# Exploring a nanobody interface with a NUDIX protein

The target is a NUDIX domain-containing protein from Alkalicoccobacillus.

Target sequence: MSSSFRVRAGAFIIQDDAILLIKYQDESGFHYNLPGGGIHFEESLDEALKRELKEEASVDVIVGGLAFVYEYLPHLNESRYGDCPSLQFIFKCRIMDDQKPELPANPDPYQIGVVWMPLCQLSQIKLYPNLSTHLIIHAKTPKYIPYIKEQDIQ

Starting nanobody, numbered sequentially: DVQLVESGGGLVQAGGSLRLSCAASGFTFSAYQMYWGRQAPGKGREWVSGIGVKKSNTAYASSVKGRFTISRDNAKNTLYLQMNNLKPEDTALYYCARSDGPFPSRSDFYWGQGTQVTVSS

All structures and binding effects here are computed, and none has been tested experimentally.

## S107E and F109L

Problem: With the starting nanobody as the template, what do these CDR3 changes do?

Solution: Predicted binding is about the same, so the template stays. Glu107 trades serine's hydrogen bonds with target Arg6 and Gly38 for a salt bridge to Arg51, but repulsion from target Glu52 and Glu55 may cancel any gain. Binder position 109 remains peripheral.

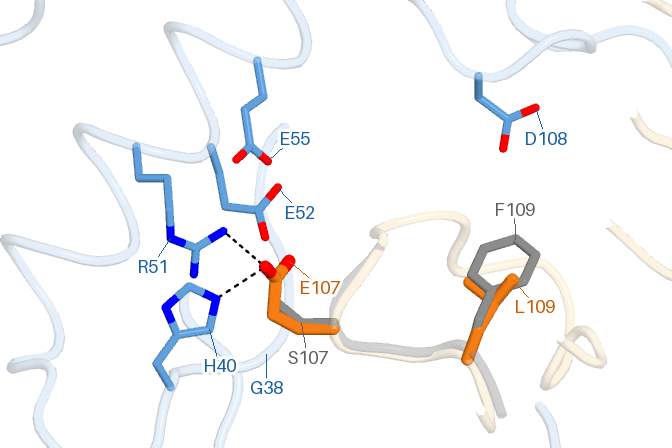
S107E and F109L near target His40, Arg51 and Glu52, with old side chains gray, new ones orange and target residues blue. Dashes in these pictures mark polar contacts in a single prediction; the text follows the consensus of the predictions, so the two can differ.

## D100F, F103S and R106L

Problem: What if CDR3 loses two charges and relocates an aromatic ring?

Solution: The modelled interaction gets much weaker. Phe100 packs against target Arg6 instead of forming a salt bridge, and Leu106 cannot pair with target Glu55. Ser103 bonds to target Asn33 but abandons the ring's contacts, including Tyr81 and Tyr128.

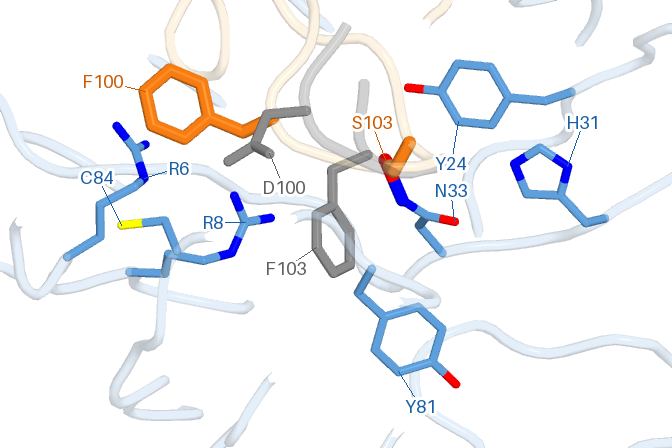
D100F and F103S with target Arg6, Asn33 and Tyr81.

## A59I, P104Q and S105H

Problem: How do larger side chains fare in CDR2 and CDR3?

Solution: This mutant comes out behind in the prediction. Ile59 keeps alanine's partners, Gln104 loses proline's contact with target Glu56, and His105 bonds to Glu56 instead of Glu52. CDR2 also loses backbone bonds to target Tyr110.

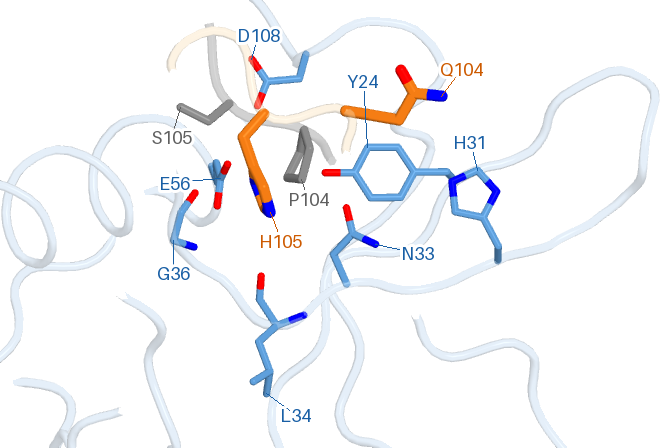
S105H and P104Q near target Tyr24, Asn33 and Glu56.

## Y35H, G101A and S105G

Problem: What follows from placing histidine in CDR1 and moving a glycine within CDR3?

Solution: Predicted binding is far weaker. His35 keeps target Pro109 but loses Tyr110, while binder position 101 stays marginal. Gly105 lacks the hydroxyl that bonded to target Glu52, which may loosen the loop.

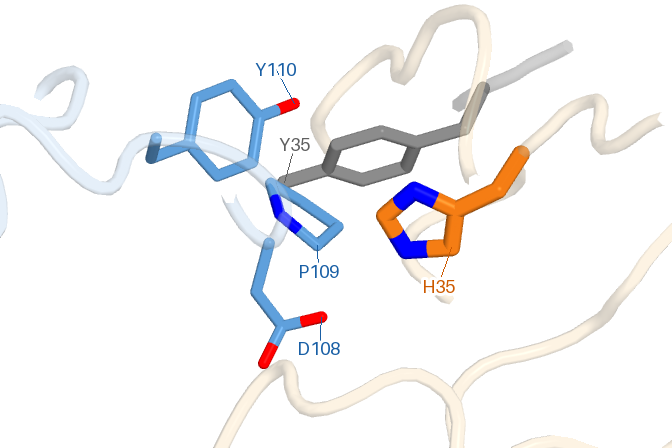
Y35H beside target Pro109 and Tyr110.

## Y32P, F103L and Y110R

Problem: What does replacing three aromatics across CDR1 and CDR3 do?

Solution: It is predicted to diminish binding sharply. Pro32 loses a glancing contact with target Asp83, and Leu103 retains target Tyr81 and Tyr128 but not Arg8. Binder Arg110 bonds to target Ser4 while bringing positive charge near Arg6, a possible repulsion.

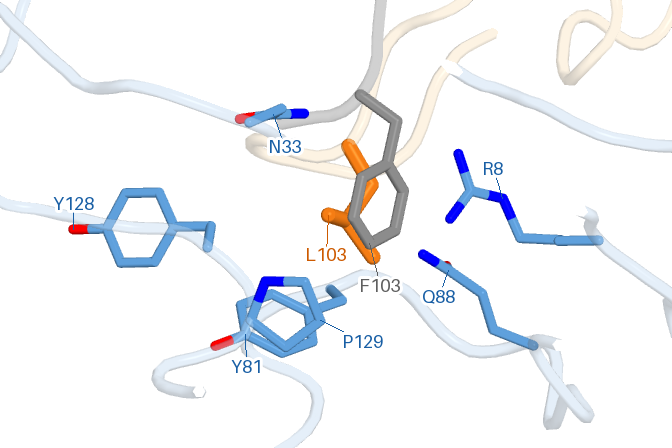
F103L among target Arg8, Tyr81 and Tyr128.

## P104K, R106L and F109G

Problem: How does CDR3 respond to a shifted positive charge and an extra glycine?

Solution: The mutant falls far behind in the prediction. Pro104 had rested against target Tyr24 and Arg106 had paired with target Glu55. The mutant cannot be placed reliably, so its contacts offer no explanation.

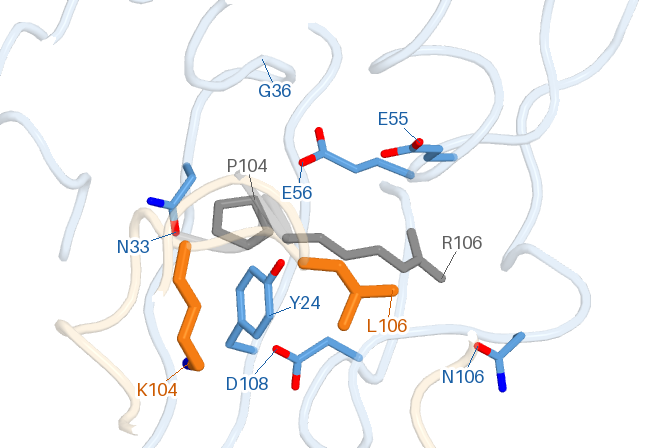
P104K and R106L overlaid on the template's pose, near target Tyr24 and Glu55.

## G50M, T58I and S105R

Problem: What comes of a more hydrophobic CDR2 and another arginine in CDR3?

Solution: The modelled interaction weakens greatly. Met50 replaces glycine's backbone bond to target Tyr110 with packing, neighboring backbone bonds disappear, and Ile58 finds no stable partner. Arg105 exchanges target Glu52 for Glu56 but approaches the similarly charged Arg8, perhaps offsetting its new salt bridge.

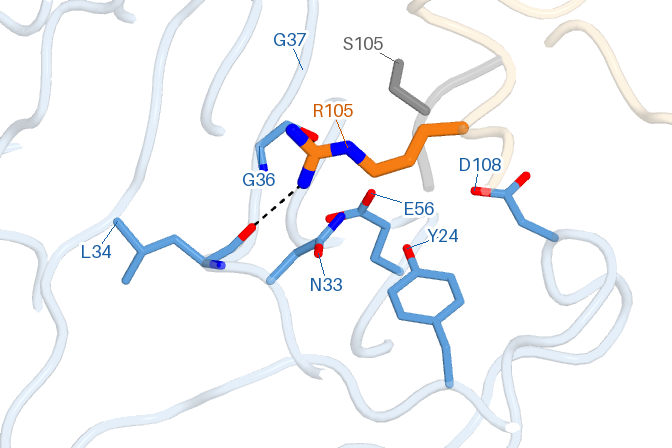
S105R with target Asn33, Gly36 and Glu56.

## G50L, F103W and S107R

Problem: What is the effect of these bulkier CDR2 and CDR3 residues?

Solution: Predicted binding is much weaker. In the template, Gly50 bonds to target Tyr110, Phe103 meets target Tyr81, and Ser107 bonds to target Gly38. Crowding is plausible, but the mutant's placement is too uncertain to tell.

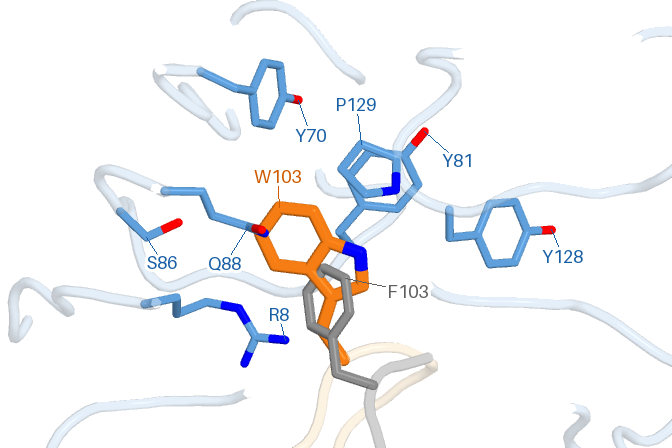
F103W with target Arg8, Tyr81 and Tyr128.

## Y35I, G52K and G101N

Problem: What happens with one change in each CDR, two replacing glycines?

Solution: The mutant comes out far behind in the prediction. Binder Tyr35 and Gly52 both engaged target Tyr110, while Gly101 made little contact. No dependable arrangement emerges for the mutant, leaving the cause open.

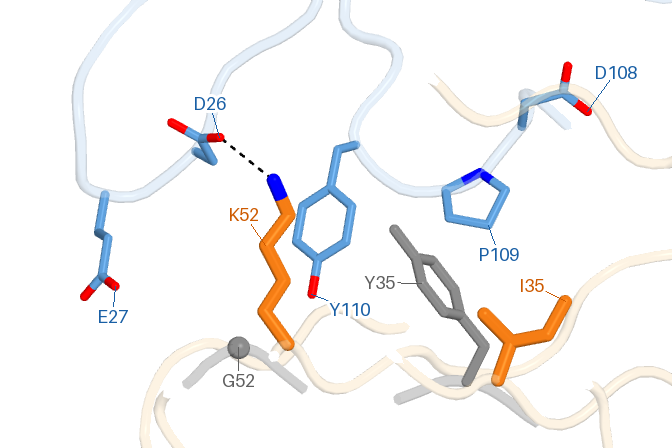
G52K and Y35I with target Glu27, Pro109 and Tyr110.

## Y35L, P104Y and R106L

Problem: What if CDR1 and CDR3 each take a leucine, and CDR3 a tyrosine?

Solution: The modelled interaction gets stronger, and this mutant becomes the template. Tyr104 keeps proline's contact with target Tyr24, exchanges Asn33 and Glu56 for His31 and Tyr110, and hydrogen-bonds to Asp26. A ring tipped with a hydroxyl seems suited to this aromatic patch with an acidic edge.

Both leucines lie against target Pro109, a natural nonpolar partner. Together, these contacts apparently outweigh losing Arg106's salt bridge to target Glu55 and Tyr35's packing against target Tyr110.

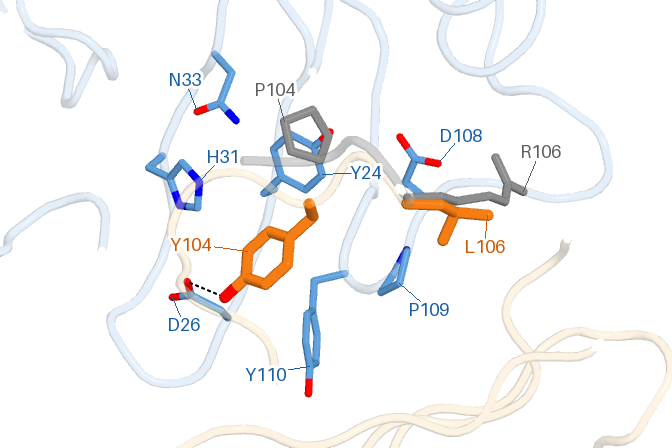
P104Y and R106L among target Tyr24, Asp26, His31 and Pro109.

## Q33L and D100Y

Problem: How do leucine in CDR1 and tyrosine in CDR3 affect the new template?

Solution: They are predicted to boost binding, and both are kept. Leu33 covers target Tyr110, as glutamine did, with a more hydrophobic surface. Asp100 by now only packed against target Gly82, so no salt bridge is sacrificed when Tyr100 settles against target Arg6 and Cys84. Either change could supply the gain.

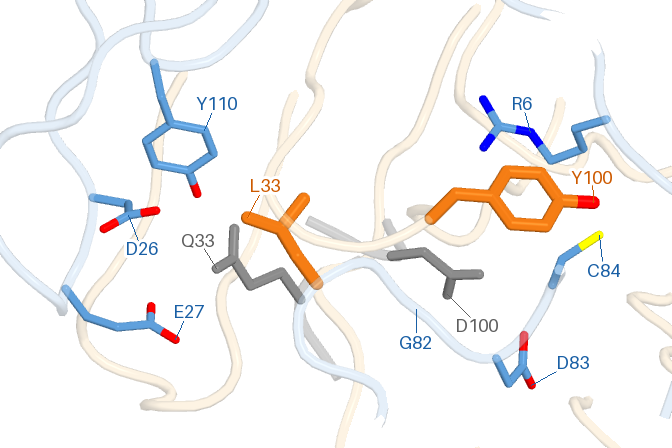
D100Y and Q33L with target Arg6, Cys84 and Tyr110.

## Y100F and Y104P

Problem: What happens when these two CDR3 tyrosines are replaced?

Solution: Predicted binding is far weaker. Phe100 retains target Arg6 and Cys84, whereas Pro104 keeps target Tyr24 but loses His31, Tyr110 and the bond to Asp26. That points toward position 104, although the changes are not separated.

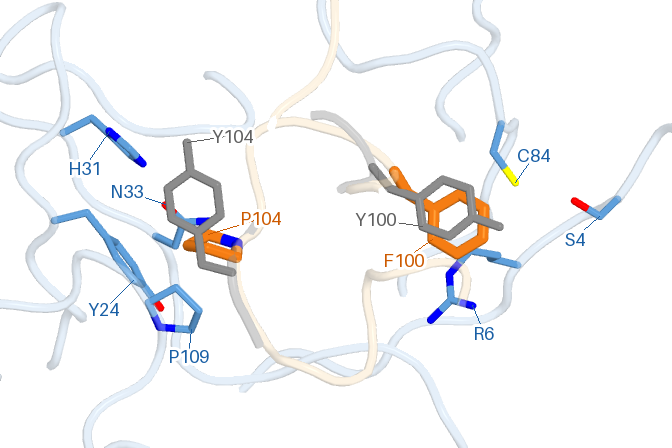
Y104P and Y100F near target Arg6, Tyr24 and His31.

## K54N, N57K and D108W

Problem: What results from moving a CDR2 lysine and adding tryptophan to CDR3?

Solution: The mutant is roughly level in the prediction, and the template stays. Asn54 and Lys57 both remain in contact with target Glu27. Binder Trp108 gives up salt bridges to target Arg6 and Arg8 but spreads across those residues, Val7, Gly38 and Ser86. Broad packing may compensate for charge pairing.

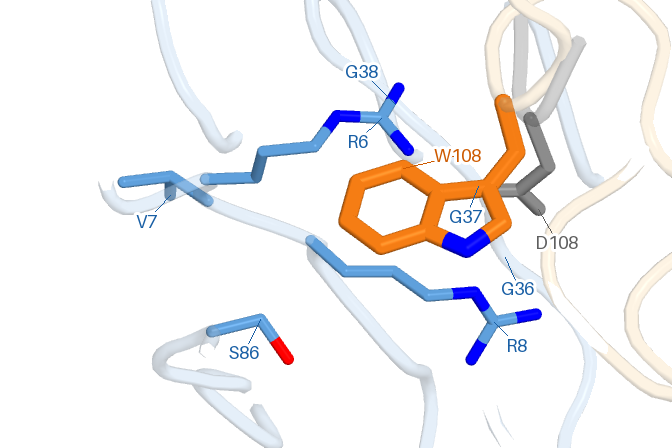
D108W beside target Arg6, Arg8 and Ser86.

## F103I and L106K

Problem: How does CDR3 fare with a branched side chain and a lysine?

Solution: The modelled interaction gets much weaker. Ile103 merely grazes target Arg8 and Asn33, losing the ring's packing with Tyr81, Tyr128 and Pro129. Lys106 leaves target Pro109 for a salt bridge to target Asp108, which apparently cannot repay these losses.

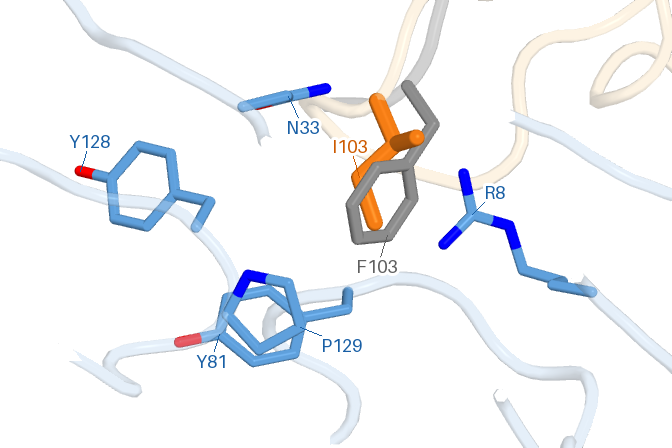
F103I with target Arg8, Asn33 and Tyr128.

## N57Q, P102N and S105Q

Problem: What do these amide side chains do in CDR2 and CDR3?

Solution: They are predicted to diminish binding greatly. Gln57 stays with target Glu27 and Tyr110, but Asn102 loses proline's packing against target His31 and Tyr81. Gln105 trades target Glu52 for bonds to Tyr24, Gly36 and Glu56, so extra hydrogen bonds need not mean a better design.

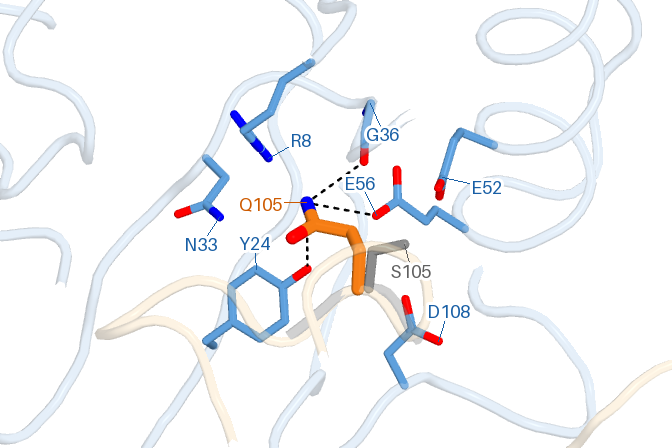
S105Q among target Tyr24, Glu52 and Glu56.

## G50N, N57E and S105G

Problem: What if CDR2 gains an acid and loses a glycine, while CDR3 gains a glycine?

Solution: This mutant lands far behind in the prediction. Asn50 loses the backbone bond to target Tyr110, and Gly105 the bond to target Glu52. Glu57 puts negative charge beside target Glu27, probably turning a hydrogen-bonding partner into a source of repulsion.

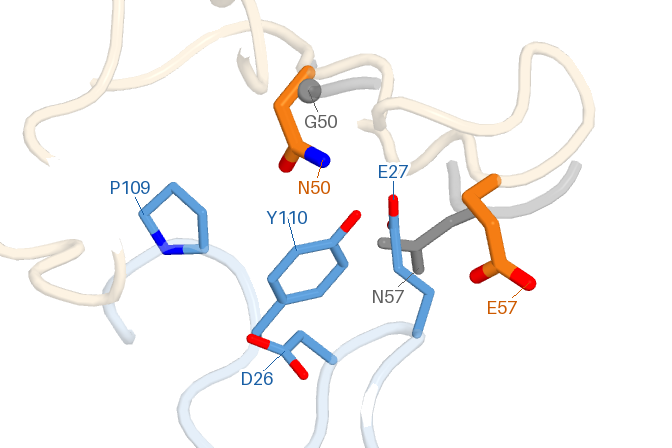
N57E and G50N near target Glu27 and Tyr110.

## V53P, N57Q and F103S

Problem: How do proline and glutamine in CDR2 combine with serine in CDR3?

Solution: Predicted binding is stronger, and all three enter the template. Pro53 packs against target Glu27, where valine made a backbone bond. Gln57 reaches target Asp26 and the Glu27 backbone, while binder Lys54 and Lys55 gain backbone bonds to Glu27.

Ser103 trades extensive packing for a hydrogen bond to target Arg8. Both N57Q and F103S appeared in losing mutants, so context seems to matter, perhaps through proline shaping CDR2.

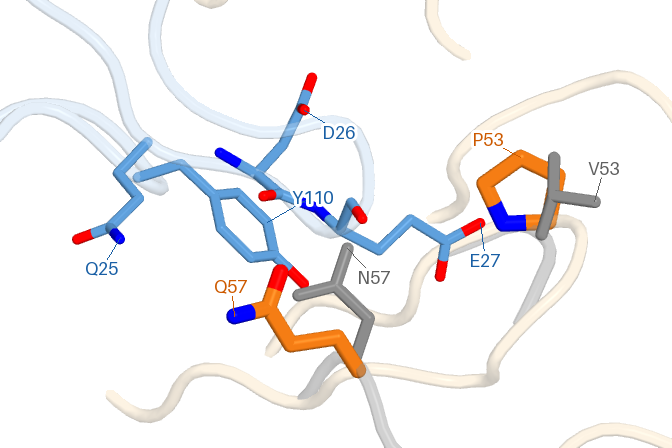
N57Q and V53P beside target Asp26, Glu27 and Tyr110.

## K55G, Y100I and Y104S

Problem: What follows from smaller side chains in CDR2 and CDR3?

Solution: The modelled interaction gets far weaker. Gly55 keeps its backbone bond to target Glu27 without lysine's packing, and Ile100 loses target Cys84. Ser104 no longer reaches target Asp26, His31 or Tyr110, suggesting that a hydroxyl alone cannot replace tyrosine.

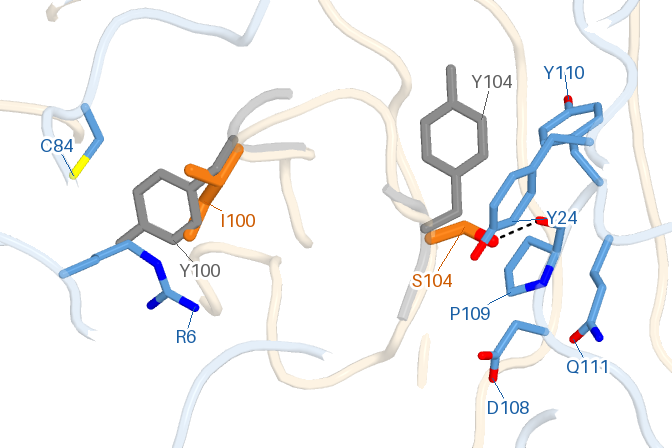
Y104S and Y100I with target Arg6, Tyr24 and Pro109.

## What the target wants

The best design carries Q33L, Y35L, V53P, N57Q, D100Y, F103S, P104Y and R106L, and comes out far ahead of the start in the prediction.

Final sequence: DVQLVESGGGLVQAGGSLRLSCAASGFTFSAYLMLWGRQAPGKGREWVSGIGPKKSQTAYASSVKGRFTISRDNAKNTLYLQMNNLKPEDTALYYCARSYGPSYSLSDFYWGQGTQVTVSS

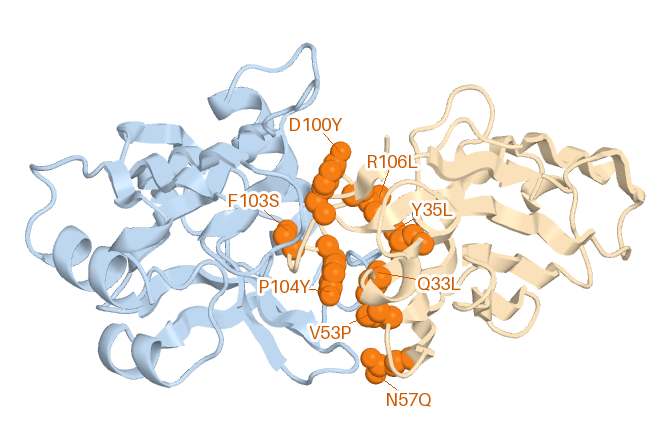
The final complex, with the target pale blue, the binder pale orange and side chains that differ from the start as orange spheres.

The predictions favor tyrosines at binder position 104, spanning target Tyr24, Asp26 and His31, and at 100, against target Arg6 and Cys84. Leucines at 33, 35 and 106 suit the target's Pro109–Tyr110 surface, while a CDR2 with Pro53 and Gln57 surrounds target Glu27 with backbone bonds. Because changes came in groups, these individual preferences are inferences.

The models also favor retaining binder Gly50, Pro102 and Ser105, whose replacements appear only in losing mutants. Binder position 108 can meet target Arg6 and Arg8 with aspartate or tryptophan, and 103 accepts phenylalanine or serine depending on context. The predictions discourage shrinking Tyr104, placing an acid beside target Glu27, and adding positive charge near target Arg6 or Arg8.